Designing an antibody Fv against a plasmid stabilization system protein

How do you grip a surface where acids, bases and greasy side chains lie side by side? Covering a charged group strips away its water, and a charge that suits one neighbor may repel the next. That is the problem posed by our site, a patch of helix, strand and loop on the plasmid stabilization system protein of Aquisphaera giovannonii. Every structure and outcome here is a model's prediction, not an experimental finding.

Here is the target: MSVSRRSPAYQIDGRVSIALDALDERQRRAVGAMIANRDRFLESTSDPSRIRKISRTRPLYALEAPDGLRVIYSHVGDEIVVMDLMHQATLDQFRRKTSLPNDRRVKGEEIHQEVS

And here is our starting Fv: VH: EVQLQESGPSLVKPSQTLSLTCSVTGDSVSSNNWSWIRKFPGNKLEYMGYIRYDGDTNYHPSLKSRISITRDTSKNQYYLQLNSVTTEDTATYYCARSNLDYWGQGTSVTVSS VL: DIVLTQSPATLSVTPGDSVSLSCRASQSTLLPMHWYQQKSHESPRLLIKYTSKLASGIPSRFSGSGSGTDFTLSINSVETEDFGMYFCQQAHGLTVTFGGGTKLEIK

Modelled complex:
């Protein structure tokens, strides 16, 4: 049986399946529901406050997931590719190495934390 | 039921800072993400930006040098500060939950000498 | 950047008419479209989320459809309470864009 690739609009990279297997059952169910299919994914990404752009030049984004997890994906025209799943701390390490400027510098808590 | 209510001045002079408060009931500012939207004369809507439950913010590029969105979780409020206003900032300002399902009543702000 | 163009700018109808309001995105992203109603002196109200899902409390005479670049809000048998402004909205990445609006007014 051969699988011929038609222009699929939604793809999940095998790295995501491996990463899901490493989660506990609750986390796996929560993240799995978010990425289960194109419609669920589009619902999860319809609020821009849950998304961060992680590359200045490429259409790469991180979708917020429970427990500090981040779903890494690309969206170009009709195509969505769910590429990776990692913890925010891991994503922060990669971003320091890639010189994407100041995606963490603009936090509203700066004003409130000065008072505490 | 989630309710949002804007408060602040209705008249601000050019070059001054516009400061607005959104008071939230029925939900927690620390549990969700919250946004500011404005409607210009002529019915054009502009999404100004948001503050997340963790304090992270993002702003419309045209406003990036003059806008600040902050919060006070103990008062269950979040705030808009827009510096160096001009007459082009005259609009009705709305606070809303970031997925835009609940909006405040709106507050009309005129920037005029 | 994505631009949302609503047409017509003004639509004059008699109560009981059925109407369709158009929202066209400048590029196809397969993203869902959301629709809001704003009556005179009120705040915007969510009508349709995710292209075709009615928001809570919205009468079934409202419906949404579309995909790609072409989206439609339909009102079956317009009632007098339906007159006002209608806005489409889409989020793509970190950007939230609203259409310019369609005014639905009594003929």
């Amino acid at each position: 049986m051969s699988v011929s690739r038609r222009s699929p609009a939604y793809q999940i990279d095998g790295r995501v399946s491996i990463a899901l297997d490493a989660l506990d059952e609750r986390q796996r169910r929560a993240v799995g529901a978010m990425i289960a299919n194109r419609d669920r994914f589009l619902e999860s990404t319809s609020d821009p406050s849950r998304i961060r752009k992680i590359s200045r030049t490429r259409p790469l984004y991180a979708l917020e997931a429970p427990d500090g997890l981040r779903v890494i994906y690309s969206h170009v025209g009709d195509e969505i590719v769910v590429m990776d799943l990692m913890h925010q701390a891991t994503l922060d390490q990669f971003r320091r190495k890639t010189s994407l400027p100041n995606d963490r510098r603009v936090k509203g808590e700066e004003i409130h934390q000065e008072v505490s | 039921e989630v309710q949002l209510q804007e408060s602040g001045p209705s008249l601000v002079k050019p070059s001054q800072t516009l400061s607005l408060t959104c008071s939230v009931t029925g939900d927690s500012v620390s549990s969700n993400n919250w946004s500011w939207i404005r409607k210009f004369p002529g019915n054009k809507l502009e999404y100004m930006g948001y503050i997340r439950y963790d304090g992270d913010t993002n702003y419309h590029p045209s406003l990036k040098s003059r806008i600040s969105i902050t919060r006070d979780t103990s008062k269950n409020q979040y705030y808009l500060q827009l510096n160096s206003v001009t007459t082009e900032d005259t609009a009705t300002y709305y606070c809303a939950r970031s997925n835009l399902d609940y909006w405040g009543q709106g507050t009309s702000v005129t920037v005029s000498s | 950047d994505i631009v949302l163009t609503q047409s017509p700018a003004t639509l004059s109808v008699t109560p009981g008419d059925s109407v369709s309001l158009s929202c066209r995105a400048s590029q196809s992203t397969l993203l869902p479209m959301h629709w809001y109603q704003q009556k005179s002196h009120e705040s915007p109200r969510l009508l349709i989320k995710y292209t075709s899902k009615l928001a809570s409390g919205i009468p079934s005479r409202f419906s949404g459809s579309g995909s790609g670049t072409d989206f439609t809000l339909s009102i079956n048998s317009v009632e007098t309470e339906d007159f006002g402004m209608y806005f489409c909205q889409q989020a793509h990445g970190l950007t939230v864009t609203f259409g310019g609006g369609t005014k639905l007014e009594i003929k």

Binder residues carry H: for the heavy chain or L: for the light, while target residues have no prefix. Numbering runs sequentially along each chain. Each candidate is made from, and compared with, the best design so far, which we call the parent.

Candidate 1. Per the model, binding after H:D54->E stays about level with the parent. This CDR-H2 aspartate has no steady partner, whereas the longer glutamate reaches R52 for a salt bridge. It also comes near the like charge of E64, and H:R52 loses its bridge to that residue. Gains and losses plausibly cancel, and we keep the parent.

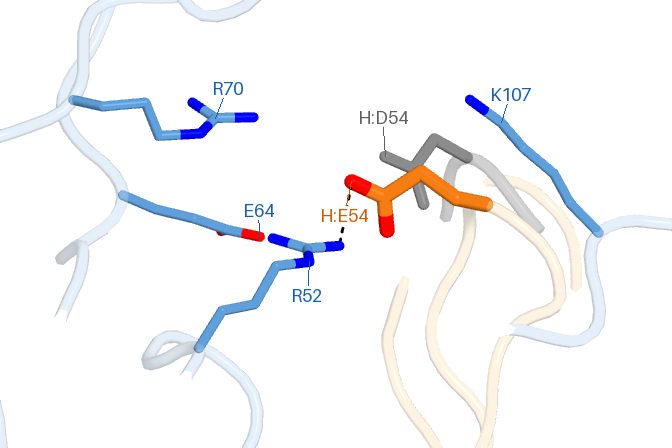
H:D54->E, with the old side chain in gray, the new one in orange, and target residues R52, E64, R70 and K107 in blue. Here and below, any dashes link polar atoms that lie close in one sampled model; some don't hold up in repeat predictions, and the text doesn't count them.

Candidate 2. We evaluate H:N33->R/L:T29->S, and this binder is predicted to bind far more weakly. In the parent, H:N33 of CDR-H1 rests against S49 and hydrogen-bonds to it, while the backbone of L:T29 in CDR-L1 bonds to H75. The model cannot place the candidate reliably. Arginine may be too bulky beside S49, though we cannot separate the two changes.

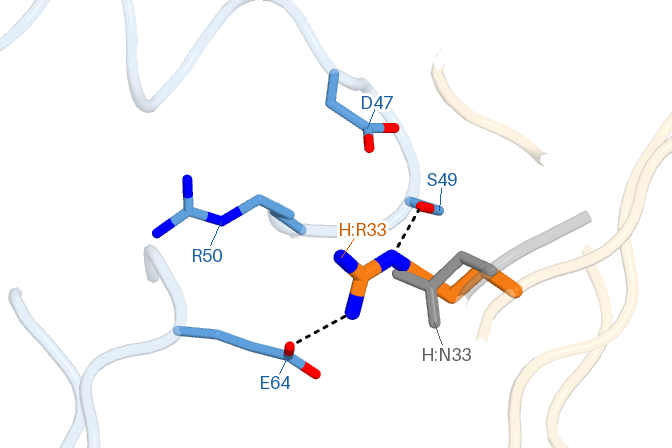
H:N33->R beside target residues D47, S49, R50 and E64.

Candidate 3. With H:R52->N/L:S28->L, the predicted association seems to deteriorate sharply. H:R52 in CDR-H2 had bonded to the backbone of S49 and paired with E64, while L:S28 only grazed G77 and D78. No trustworthy arrangement emerges afterward. Asparagine lacks arginine's reach and charge, which makes it the likelier cause, but the leucine may contribute.

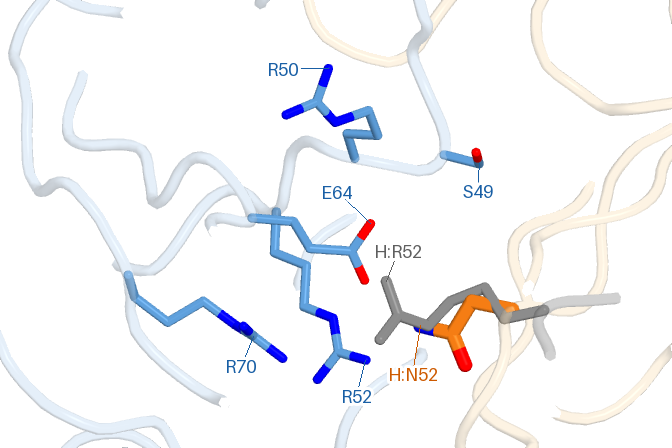
H:R52->N among target residues S49, R50, R52, E64 and R70.

Candidate 4. Modelled binding after H:Y50->R/H:G55->K moves steeply downward. Both positions lie in CDR-H2, where the tyrosine lies against P48 and S49 and the glycine has no lasting contact. The new complex is too uncertain to read. We might suspect the lost aromatic packing, or the added positive charge near the target's arginines.

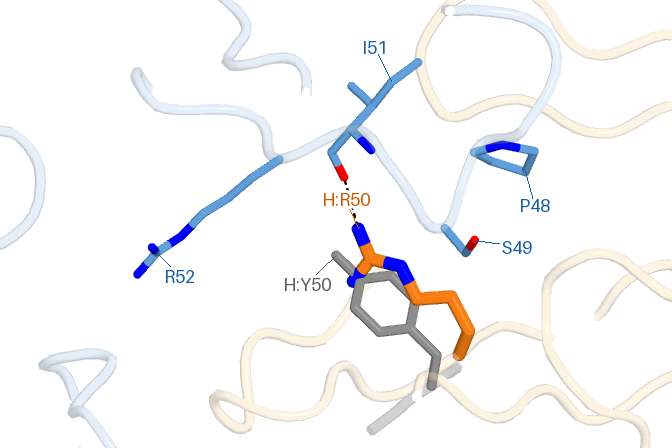
H:Y50->R with target residues P48, S49, I51 and R52.

Candidate 5. We evaluate L:L30->Y/L:Y50->E, and this binder is expected to bind about as strongly as the parent. Tyrosine in CDR-L1 keeps the backbone hydrogen bond to R38 and the contact with D78, but loses leucine's packing against R38. Glutamate in CDR-L2 still lies against E43 and adds a hydrogen bond to S46, while L:T29 lets go of H75. It looks like an even trade, and the parent stays.

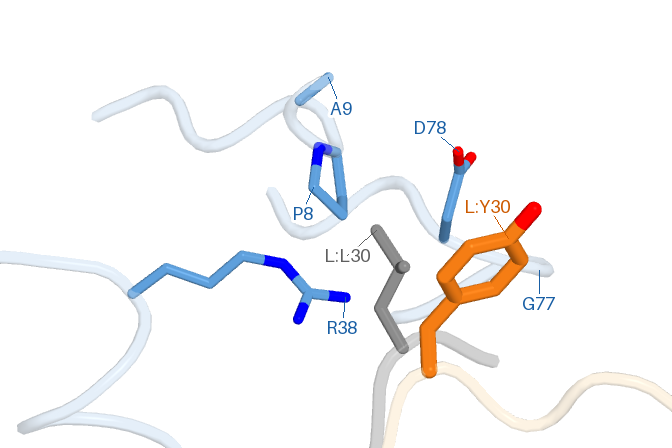
L:L30->Y near target residues R38, G77 and D78.

Candidate 6. With H:S98->G/L:T29->S, the computed association seems to weaken greatly, and no dependable binding geometry remains. The parent's H:S98, in CDR-H3, hydrogen-bonds to D47 and S49, and glycine has no hydroxyl to offer them. L:T29 bonds to H75 through its backbone, which serine could also do. That points toward the glycine, although L:T29->S is never tested alone.

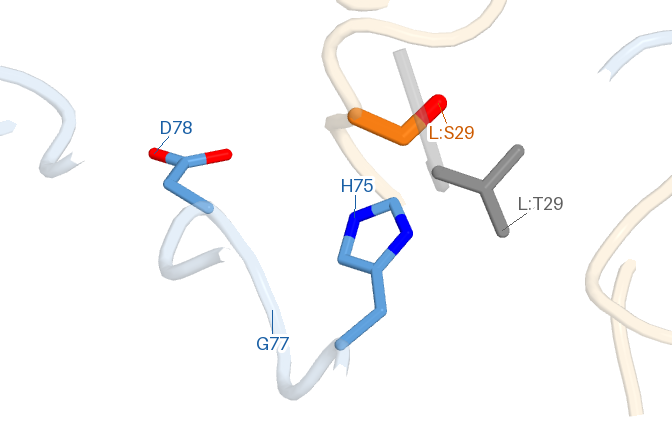
L:T29->S beside target residues H75, G77 and D78.

Candidate 7. Per the model, binding after L:A91->D falls far below the parent's. This CDR-L3 alanine just brushes S46 and P48, and with aspartate there, the binder has no well-defined position. Here a single change is responsible. A reasonable inference is that the carboxylate loses water in a confined spot, close to D47 and without a compensating charge.

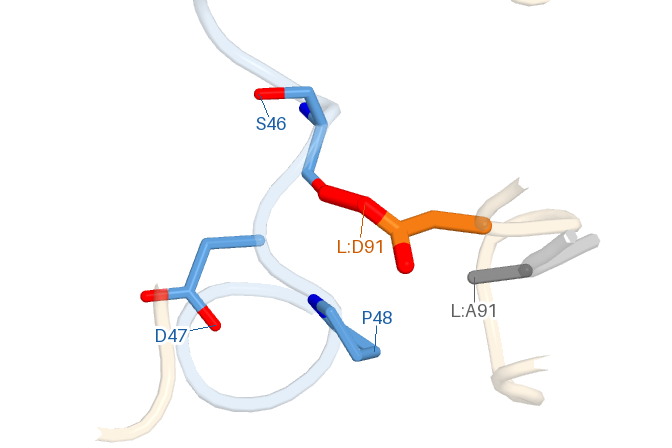
L:A91->D with target residues S46, D47 and P48.

Candidate 8. We evaluate L:L30->Y/L:Y50->K, and this binder is predicted to bind more weakly. The parent's residues touch R38, D78 and E43, but their replacements cannot be located with confidence. Notice that only L:50 differs from candidate 5, so lysine fares worse than glutamate there, even beside the acidic E43. Perhaps the positive charges of R40 and L:K53 in that neighborhood matter more.

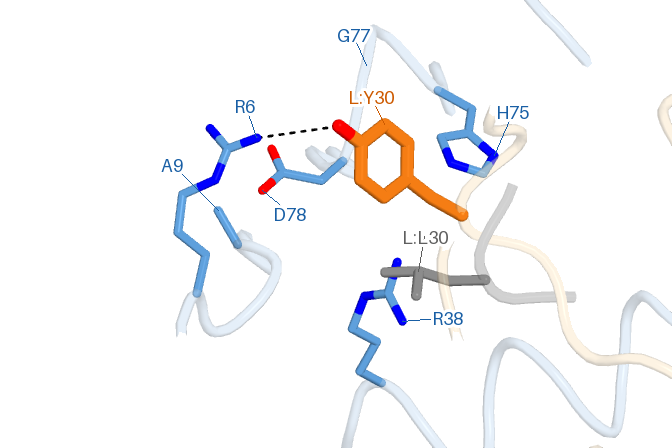
L:L30->Y among target residues R38, H75, G77 and D78.

Candidate 9. With H:Y59->T, the modelled association seems to improve. Neither tyrosine nor threonine at this CDR-H2 position touches the target consistently, so the contacts do not explain the gain. An indirect effect on the loop is possible. We carry the threonine forward in a new parent.

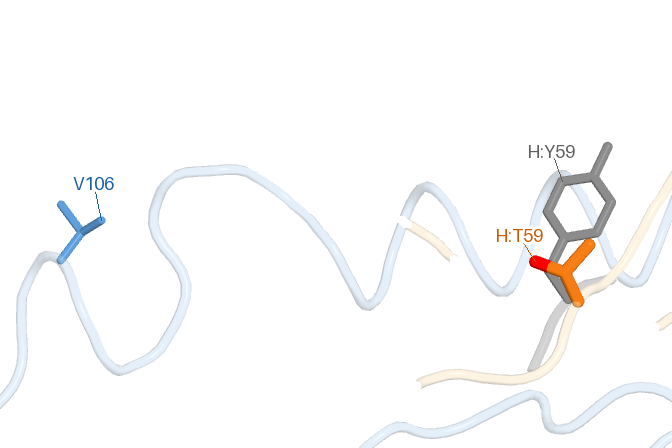
H:Y59->T with target residue V106.

Candidate 10. Per the model, binding after H:Y53->D/L:L31->S moves upward. H:Y53 in CDR-H2 had packed and hydrogen-bonded with E64, and aspartate instead puts a like charge near it. Serine in CDR-L1 gives up leucine's contact with H75. Locally these look like losses, but the binder shifts: H:R52 gains a hydrogen bond to the I51 backbone and leans on R52, and H:Y50 settles against P48. That reseating may explain the gain, and both changes pass into the parent together.

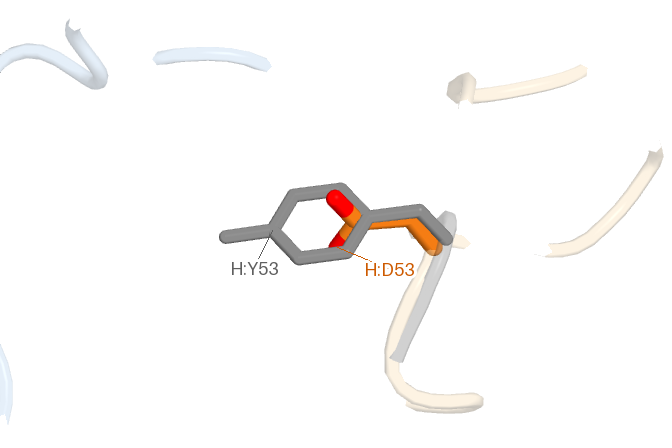
H:Y53->D, with the earlier binder overlaid on the candidate's pose and no target residue near enough to draw.

Candidate 11. We evaluate L:A91->V, and this binder is computed to bind more weakly. Valine meets P48 just as alanine now does, but S46 loses its contact with L:P32 and picks one up with L:Y50. The branched side chain may be nudging its neighbors aside. Taken with the aspartate result, this suggests little tolerance here for bulk or negative charge.

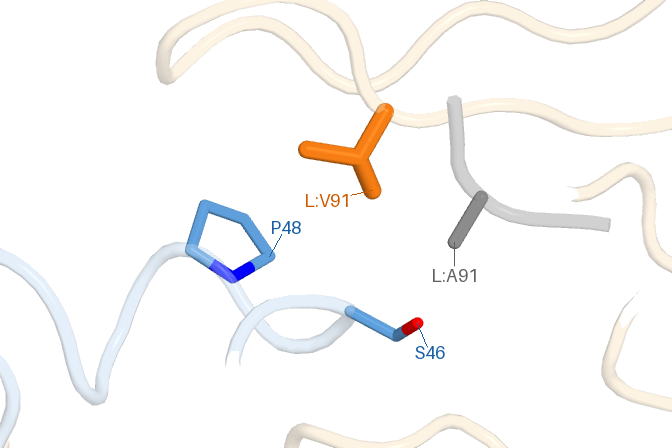
L:A91->V beside target residues S46 and P48.

Candidate 12. With H:D56->E/H:S98->D, the predicted association seems to deteriorate severely. In the parent, H:D56 of CDR-H2 forms a salt bridge with R52, and H:S98 bonds to D47 and S49. The model finds no convincing fit for the candidate. Aspartate would face D47 with a like charge in place of a hydrogen-bond donor, though lengthening H:D56 could also hurt.

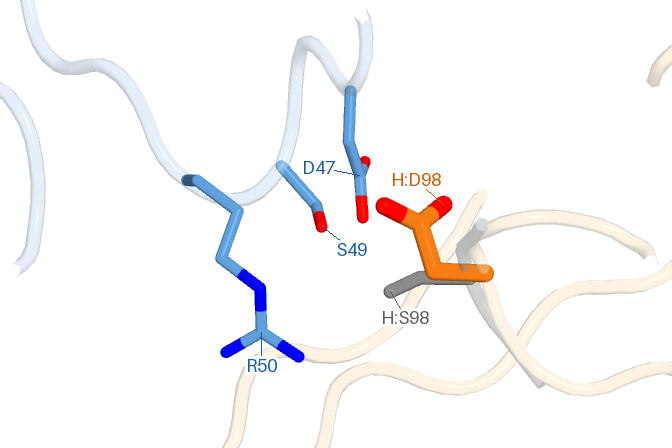
H:S98->D, overlaid on the parent's pose, with target residues D47, S49 and R50.

Candidate 13. Computed binding after L:P32->Y drops a long way. The CDR-L1 proline sits against L42 and S46. Tyrosine touches L42 and E43 and even hydrogen-bonds to the backbone of D39, but the binder moves, parting L:L30 from H75 and L:L94 from P48. The large ring apparently makes its own contacts at the expense of the wider fit, and proline's rigidity may be missed too.

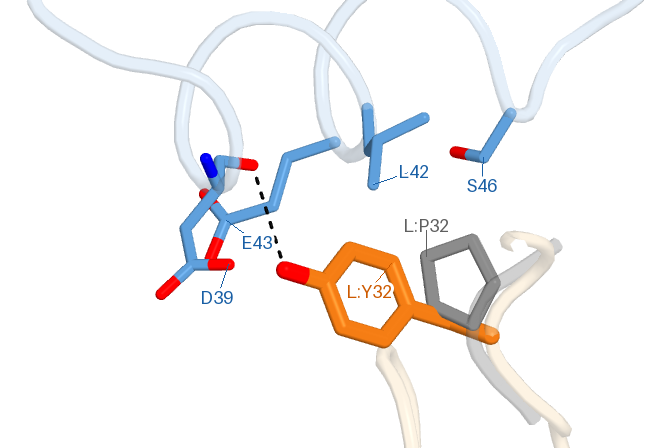
L:P32->Y among target residues D39, L42, E43 and S46.

Candidate 14. We evaluate H:T59->Y/H:S98->Q, and this binder is expected to bind much more weakly, with its placement unresolved. The first change undoes the gain of candidate 9, at a position with no steady contact. The second again replaces the serine that bonds to D47 and S49. Glutamine can make hydrogen bonds but may be too long here, so both changes could share the blame.

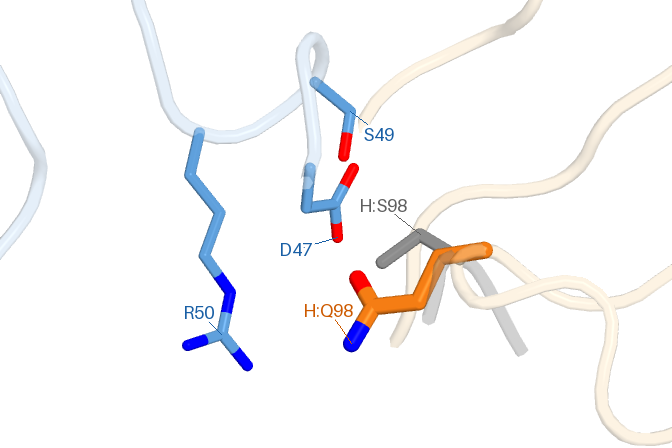
H:S98->Q near target residues D47, S49 and R50.

Candidate 15. With H:R52->E/L:Y50->R, the modelled association seems to worsen drastically, leaving no reliable contacts to inspect. Glutamate cannot donate the hydrogen bonds that H:R52 makes to the backbone of S49 and I51. Meanwhile, the tyrosine against E43 gives way to a positive charge, where lysine has already fared poorly. Either could account for the loss.

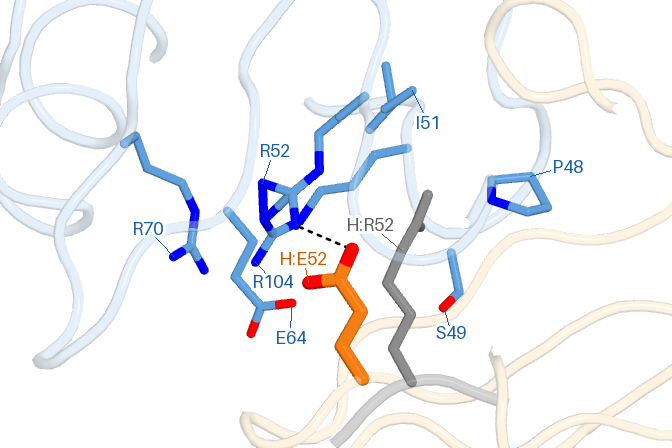
H:R52->E with target residues including S49, I51, R52 and E64.

Candidate 16. Per the model, binding after H:N99->I/L:Y50->F moves far downward. H:N99 in CDR-H3 only skims D47, and L:Y50 rests on E43. Those modest contacts hardly explain so large a fall, and the candidate gives no credible structure to consult. Both changes remove polar groups beside target acids, which may leave those acids poorly solvated.

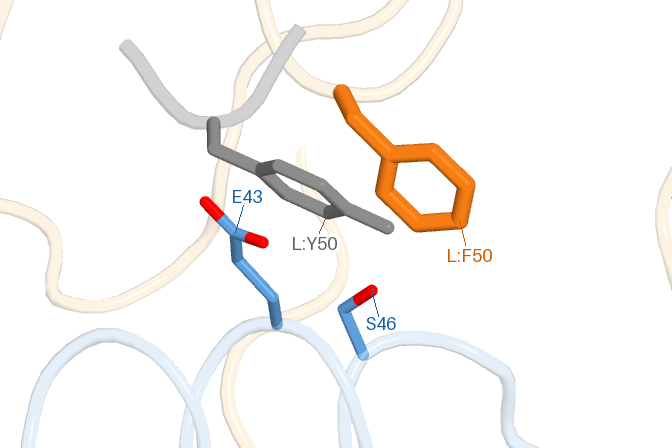
L:Y50->F beside target residues E43 and S46.

Candidate 17. We evaluate H:N58->G/L:A91->S, and this binder is predicted to bind more strongly than the parent. Serine keeps alanine's contact with P48 and adds a hydrogen bond to the backbone of S46. Unlike valine or aspartate, it is both small and uncharged, which may be why it fits. The binder also shifts, and the CDR-H2 glycine lightly meets G108 and E109, where asparagine had no stable partner. We cannot divide the credit, and both changes go forward.

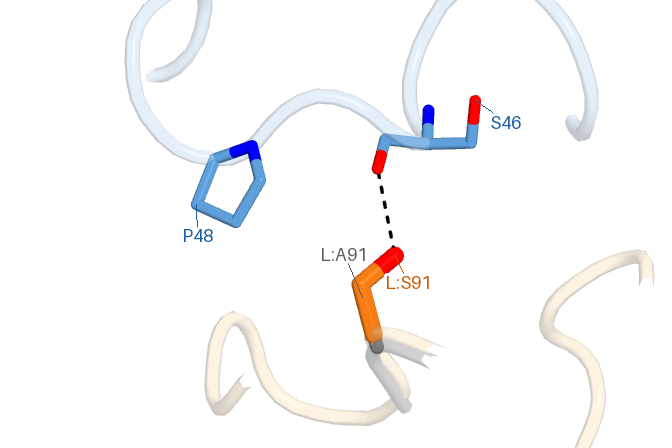
L:A91->S with target residues S46 and P48.

Candidate 18. With L:K53->R, the predicted association seems to hold. Either base at this CDR-L2 position forms a salt bridge with E43 while sitting near the like charge of R40. The binder shifts and H:R52 gains a bridge to E64, but without a clear net benefit, so we keep the lysine.

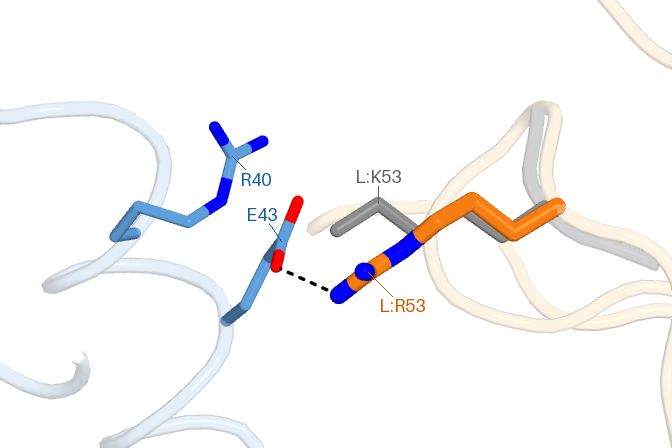
L:K53->R near target residues R40 and E43.

The best design overall is therefore candidate 17, which carries H:Y53->D/H:N58->G/H:Y59->T/L:L31->S/L:A91->S. It is predicted to bind far better than the starting Fv, and its interface is modelled with confidence.

Here is its sequence: VH: EVQLQESGPSLVKPSQTLSLTCSVTGDSVSSNNWSWIRKFPGNKLEYMGYIRDDGDTGTHPSLKSRISITRDTSKNQYYLQLNSVTTEDTATYYCARSNLDYWGQGTSVTVSS VL: DIVLTQSPATLSVTPGDSVSLSCRASQSTLSPMHWYQQKSHESPRLLIKYTSKLASGIPSRFSGSGSGTDFTLSINSVETEDFGMYFCQQSHGLTVTFGGGTKLEIK

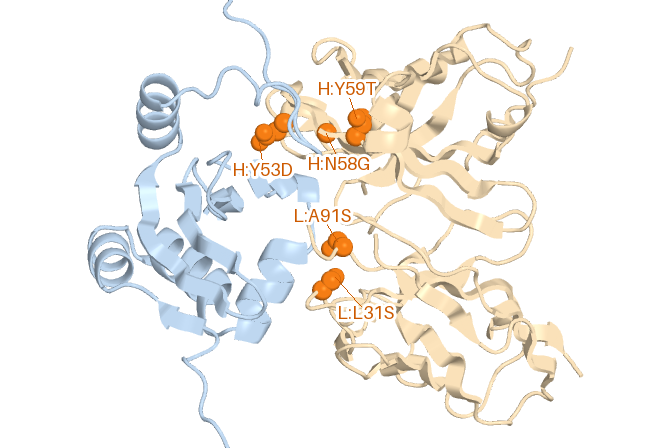
The whole final complex, with the target in pale blue, the binder in pale orange, and side chains that differ from the start as orange spheres.

So what does this target want? The predictions favor a close, polar fit along the stretch from S46 to R52. Small hydrogen-bonding side chains sit at the center: H:S98 meets D47 and S49, H:N33 meets S49 and E64, and L:S91 meets the S46 backbone. Around P48 we find aromatic and aliphatic packing from H:Y50, L:L94 and L:V96. The long donor H:R52 reaches the backbone of S49 and I51, while the acids H:D54 and H:D56 pair with the target's R52.

Along the neighboring helix, the predictions favor compact L:P32 against L42, tyrosine or perhaps glutamate at L:50, and either lysine or arginine at L:53 for E43. They also favor threonine at H:59 and, as parts of paired changes, smaller residues at H:53, H:58 and L:31.

They argue most directly against aspartate or valine at L:91 and a large ring at L:32. With less certainty, because the changes come in pairs, they discourage replacing H:N33, H:R52 or H:S98, putting positive charge at H:50 or L:50, and stripping the polar groups from H:N99 and L:Y50 together. On this surface, a new contact seems to help predicted binding only when the rest of the interface can accommodate it.